# Designing a minibinder against the chaperone NapD

How does a small protein hold on to a surface that is both greasy and charged? This site on NapD, a chaperone from Hyphomicrobiales, consists largely of strands in which nonpolar side chains sit among acidic and basic ones. A binder has to weigh the benefit of covering nonpolar surface against the cost of stripping water from charges and backbone groups.

Target sequence: MPDTPAIPLAISSAVVSVLPGRLESVAATLSDLPGVEVRAAEGSKIVIILEAPRGETGKQLVEIALLDGVVSANMVFEHIEEV

Starting binder: SPPPSFEEASRQFQELLFKRNPKIKELYEKTGEEVPVVVIDGKYRVFASEEMMKLIKEMPEEDLEEVFRELRELQ

Co-folded model of the target and the binder:
């Protein structure tokens, strides 16, 4: 029986840049979006984790970039080092 | 007054990288990419594009350890 391709979920990191004074409101909005988890929010940057079917992450980022108070939303890779 | 951002720490991190790796500086000059550095759960978490991250990870381990040591001292 041929395997039916599963729709793979993609887990991605992104950085959202926000206007001054908009950190908390944008972070709250992002936290309510399906498939979006806020990992850190400080100053003008919010680090998020995105989960979506492959091929849908770009659309998800465009939608985030259009939110009120958002300057940009960009995919990133993560490196971890002990403090 | 507005809360401080991690953008200053990130700028310091990038300056330390530029001193040690001219390829990273050259990529920054071409792209303008900022490299956020955040402390989460007692760890530095560095976020960058694939190309920039590759250059960071190509650095000798001792050089990268020194960059983080210097970053800690600046905080």
């Amino acid at each position: 029986m041929p395997d039916t391709p599963a729709i793979p979920l993609a887990i991605s990191s992104a950085v959202v840049s926000v206007l001054p004074g908009r950190l908390e409101s944008v972070a709250a909005t992002l936290s309510d979006l399906p498939g979006v988890e806020v990992r850190a929010a400080e100053g003008s940057k919010i680090v998020i984790i995105l989960e979506a079917p492959r091929g849908e992450t770009g659309k998800q980022l465009v939608e985030i970039a259009l939110l009120d108070g958002v300057v940009s939303a960009n995919m990133v890779f993560e490196h971890i080092e002990e403090v | 007054s507005p809360p401080p951002s991690f953008e200053e720490a990130s700028r310091q991190f990038q300056e330390l990288l530029f001193k040690r790796n001219p390829k990273i500086k050259e990529l920054y000059e071409k792209t303008g990419e900022e490299v956020p550095v955040v402390v989460i759960d007692g760890k530095y978490r560095v976020f960058a594009s694939e190309e920039m991250m590759k250059l960071i990870k190509e650095m000798p381990e001792e050089d990268l350890e020194e960059v983080f040591r210097e970053l800690r001292e600046l905080q």

All structures and binding outcomes here are computed, and none has been measured. Each candidate is made from the best design so far, called the reference, and compared with it.

## K43I

Would K43I tighten or loosen the grip on the target?

Result: Loosen it, by prediction, so the reference stays. K43, on the binder's second strand, rests against target I80 and E82. Isoleucine trades a flexible, positive side chain for a branched, neutral one, but the candidate yields no reliable pose to explain the loss.

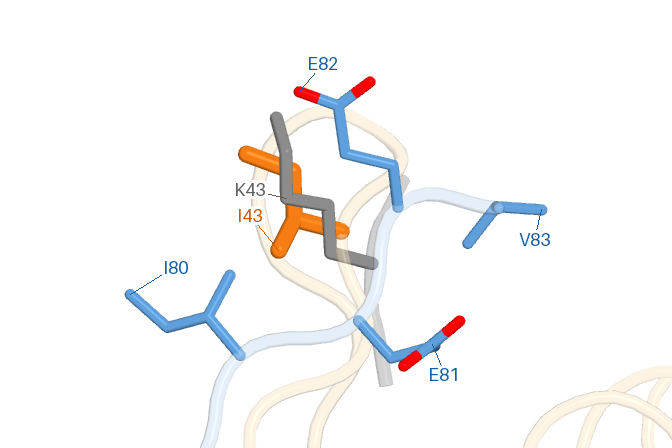
K43I near target I80, E81, E82 and V83, with the old side chain gray, the new one orange and target residues blue. Only one of the repeated predictions is pictured each time, with dashes for its possible hydrogen bonds; the discussion ignores those that don't recur across predictions.

## S5E and M53R

Weaker or stronger: the binder with S5E and M53R?

Result: Weaker, as modelled, and neither is kept. Binder loop residue S5 only grazes target E42, while M53, in the third helix, lies against target F77, E78 and H79. Both substitutions add charge, but without a trustworthy pose or separate tests, neither can be blamed.

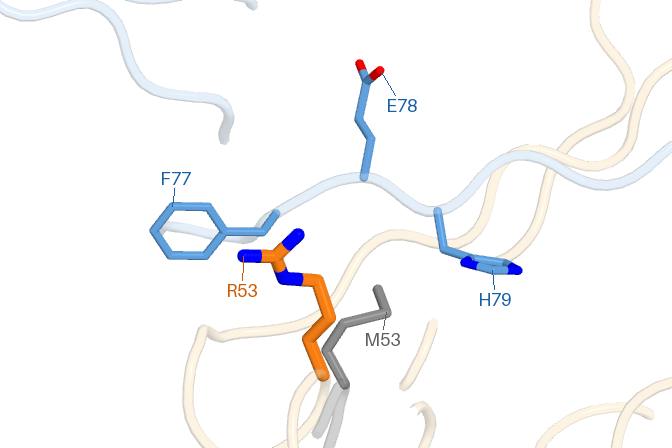
M53R beside target F77, E78 and H79.

## F6M

How would F6M change the interaction with the target?

Result: It is predicted to strengthen it, and this candidate becomes the reference. In the binder's first helix, F6 touches target E42. M6 also reaches target A40 and K45, and its backbone hydrogen-bonds to E42. A flexible chain may settle here more easily than a rigid ring.

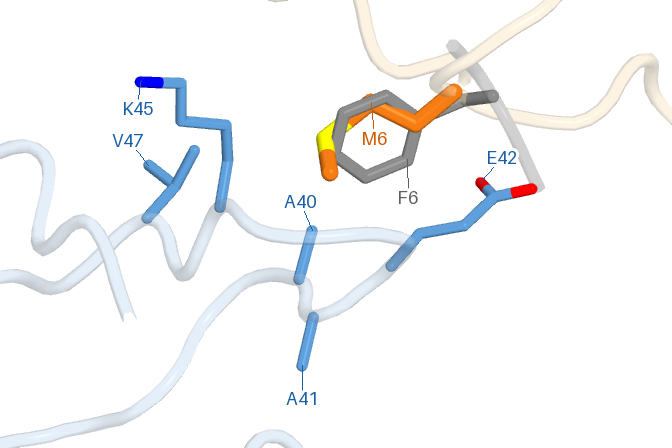
F6M near target A40, E42 and K45, with the old binder laid onto the new pose.

## P36L and V46A

Would P36L with V46A tighten or loosen the hold?

Result: Tighten it, the model predicts, and both carry forward. On the binder's first strand, P36 touches target V47, whereas L36 meets target V15 and K45. On the second, A46 preserves the backbone hydrogen bond to target H79. Binder Y44 and R72 give up target V83 for new contacts with E81. Leucine may cover the nonpolar patch better, though the two effects cannot be separated.

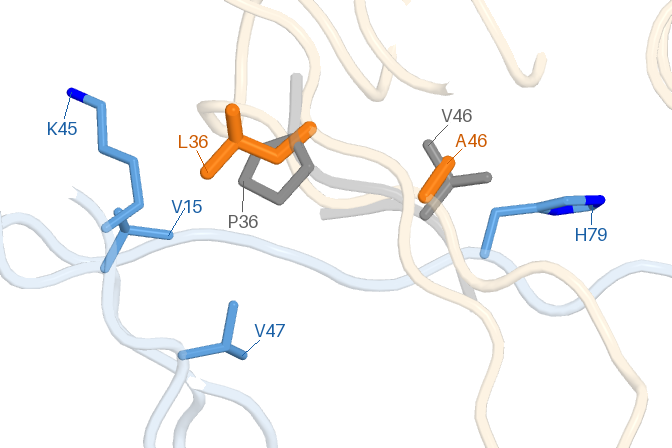
P36L and V46A with target V15, K45, V47 and H79.

## M6F and L36P

Is binding weaker or stronger with M6F and L36P?

Result: Much weaker, by prediction, so the reference stands. Binder F6 contacts target E42, K45 and V47, while P36 retains target V15 but loses leucine's contact with K45. Binder E34 even gains a salt bridge to K45, so added contacts need not mean a better design.

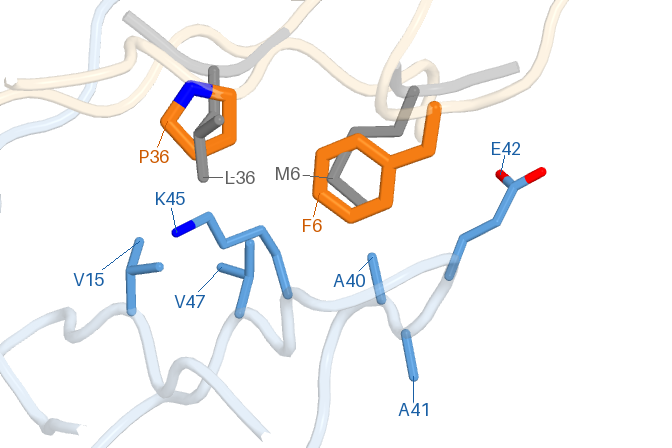
M6F and L36P with target V15, E42, K45 and V47.

## E65R

What would E65R do to the interaction?

Result: It is expected to weaken it, and is dropped. In the binder's fourth helix, E65 skims target E82, and R65 merely skims E81. Binder Y44 loses a hydrogen bond to target E81 and R72 loses its salt bridge there, so the cost may be indirect.

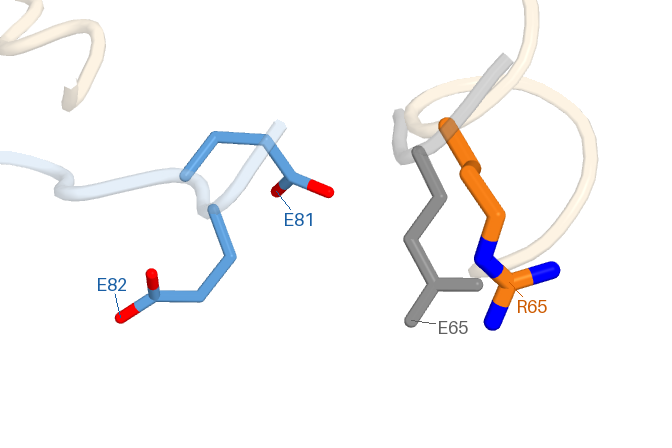
E65R near target E81 and E82.

## M6V and Y44G

Would M6V with Y44G tighten or loosen the grip?

Result: Loosen it greatly, as computed, and neither is kept. Binder M6 sits against target E42, and Y44 lies against and hydrogen-bonds to target E81. Valine has less reach and glycine tends to destabilize strands, but with no dependable pose these remain conjectures.

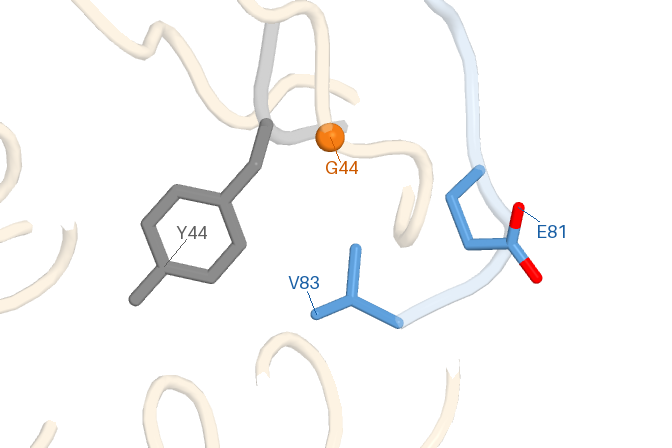
Y44G near target E81 and V83.

## Y44N

Weaker or stronger: the binder with Y44N?

Result: Stronger in the prediction, giving a new reference. Binder N44 retains tyrosine's backbone bonds and packing with target E81 and adds a side-chain hydrogen bond to it. A short amide plausibly suits this acidic neighbor, and the ring appears dispensable.

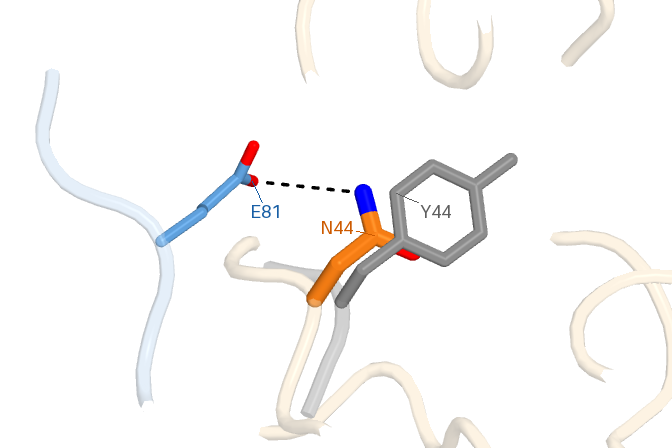
Y44N beside target E81.

## E65R, with N44 present

How would E65R change the interaction in this reference?

Result: It likely wouldn't change it, by prediction, and the reference stays. Binder E65 has no consistent partner here, while R65 forms a salt bridge with target E82. An exposed ion pair may barely repay the water it displaces. In neither background does arginine help.

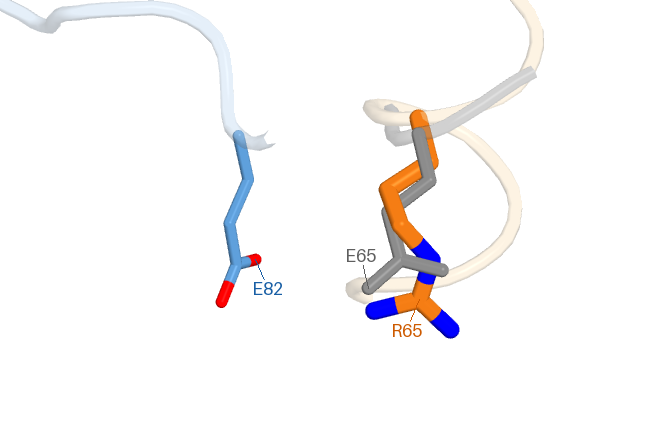
E65R beside target E82.

## M53K

Would M53K tighten or loosen the hold on NapD?

Result: Loosen it sharply, the model predicts, so M53 stays. Binder M53 spans target F77, E78 and H79, but K53 touches only F77, and binder K57 loses H79 too. This lone substitution suggests that the site wants an uncharged, nonpolar chain, since lysine has ample length but a tip that is costly to bury.

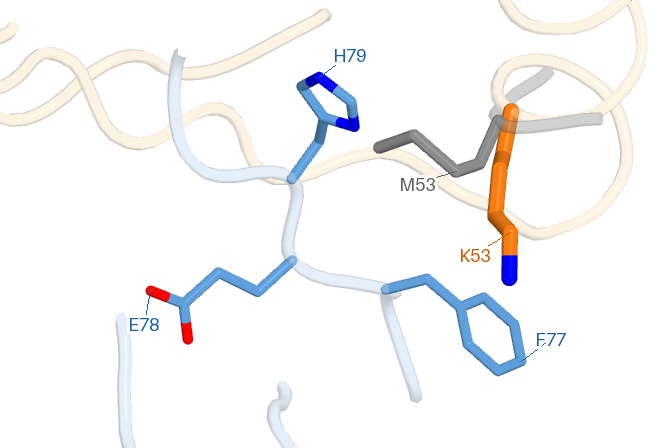
M53K beside target F77, E78 and H79.

## I24V and V38A

Is the binder weaker or stronger with I24V and V38A?

Result: Stronger, as modelled, and both enter the reference. Binder position 24, in the second helix, has no lasting target contact before or after. On the first strand, V38 presses on target A40, which A38 only brushes. Binder I40 now reaches target A40, and binder E65 hydrogen-bonds to the backbone of target E82. Smaller side chains may let the binder reseat, though neither substitution is tested alone.

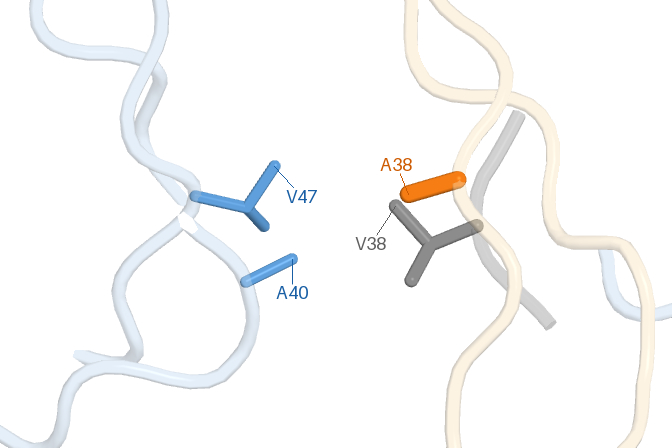
V38A near target A40 and V47.

## R45K and F47Q

How would R45K with F47Q change the interaction?

Result: It is predicted to weaken it greatly, and both are discarded. On the binder's second strand, R45 lies along target I80 and forms a salt bridge with E78, while F47 covers target V47, V76 and E78. No credible pose emerges. Losing the aromatic cover could be costly, but lysine may also be a poor stand-in for arginine.

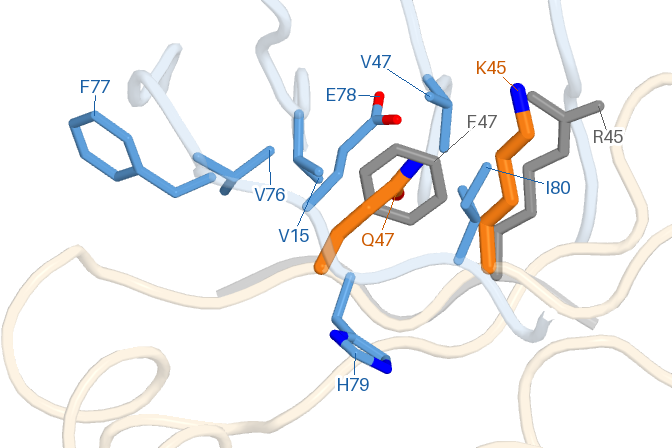
R45K and F47Q with target V47, V76, E78 and I80.

## M6F and A46V

Would M6F with A46V tighten or loosen the grip?

Result: Loosen it a great deal, by prediction, leaving the reference unchanged. Binder F6 gains target V47 but loses the backbone hydrogen bond to E42, while V46 still pairs with target H79. Binder N44 also loses a hydrogen bond to target E81. The bulkier residues may shift the fit, though their shares are unknown.

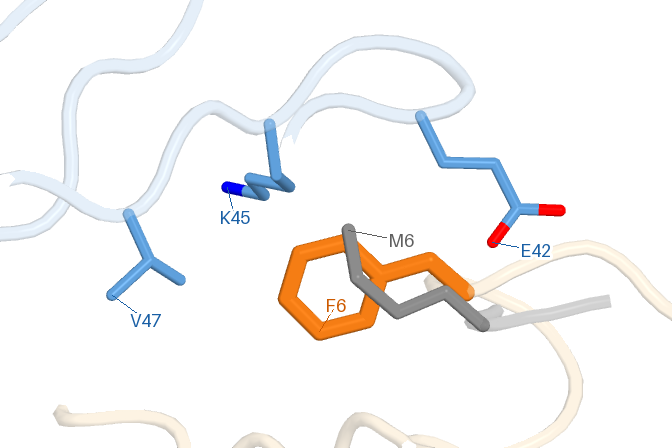
M6F near target E42, K45 and V47.

## K43S and M53Q

Weaker or stronger: the binder with K43S and M53Q?

Result: Far weaker, as computed, so neither carries forward. Binder S43 scarcely reaches target I80 and E81, where K43 rests. Binder Q53 keeps target F77 but loses E78 and H79. Both positions give up packing, and the pattern at 53 echoes M53K, hinting that even neutral polarity is unwelcome there.

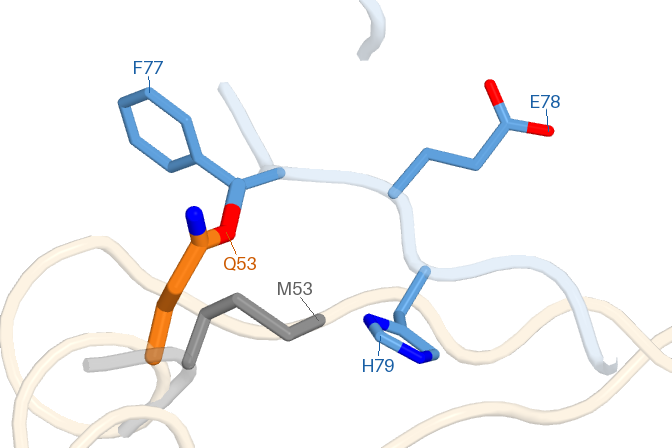
M53Q beside target F77, E78 and H79.

## L36E and E50L

What would L36E with E50L do to the interaction?

Result: It is expected to weaken it, and the reference holds. Binder E36 still touches target V15 and K45 and adds a salt bridge to K45. In the binder's third helix, L50 meets target F77 just as E50 does. The contacts alone do not explain the loss, though a carboxylate against valine may cost more than the bridge returns.

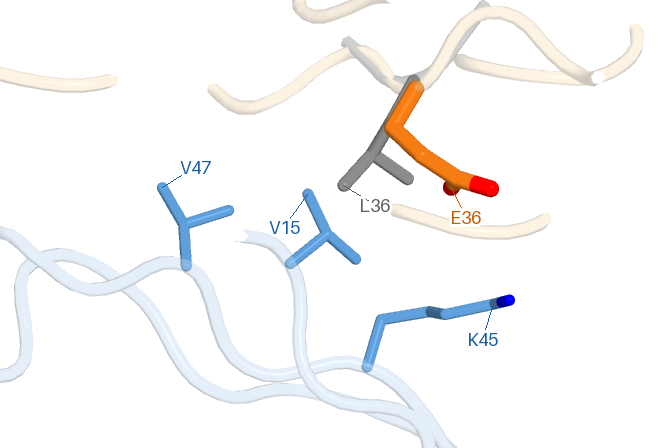
L36E near target V15, K45 and V47.

## A48N and R72S

Would A48N with R72S tighten or loosen the hold?

Result: Loosen it severely, the model predicts, and neither is kept. On the binder's second strand, N48 preserves the backbone bond to target F77. In the fourth helix, S72 forfeits arginine's packing and salt bridge with target E81, and binder I40 and E65 lose contacts as well. That points toward R72S without clearing A48N.

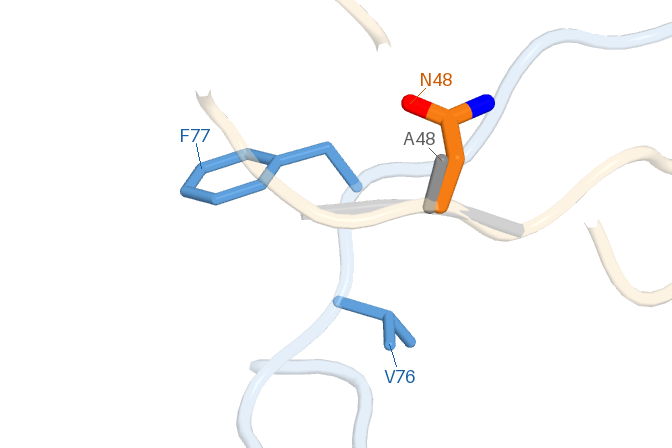
A48N near target V76 and F77.

## What NapD wants from a binder

The best design carries F6M, I24V, P36L, V38A, Y44N and V46A. It is predicted to bind far better than the start, with a confidently modelled interface.

Final binder: SPPPSMEEASRQFQELLFKRNPKVKELYEKTGEEVLVAVIDGKNRAFASEEMMKLIKEMPEEDLEEVFRELRELQ

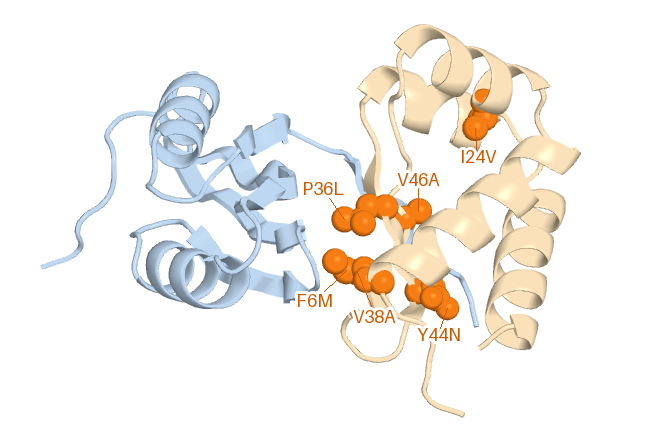
The final complex, with the target pale blue, the binder pale orange and side chains that differ from the start as orange spheres.

The predictions favor a binder that extends the target's sheet, pairing the backbones of binder positions 44, 46 and 48 with target E81, H79 and F77. Along that strand they prefer asparagine to tyrosine at 44 and lysine to isoleucine at 43. Around it, they favor flexible, nonpolar methionine at binder position 6, against target E42 and K45, and at 53, across target F77 to H79.

Paired substitutions lend less direct support to binder leucine at 36 over target V15, alanines at 38 and 46, phenylalanine at 47 over target V47 and V76, and arginines at 45 and 72 facing target E78 and E81.

The predictions argue against phenylalanine at binder position 6, charged or polar replacements at 53, and probably against shortening the side chains that reach target I80 and E81 to serine. They also give no reason to chase salt bridges for their own sake, since the candidates that form new ones at binder positions 36 and 65 bring no predicted gain.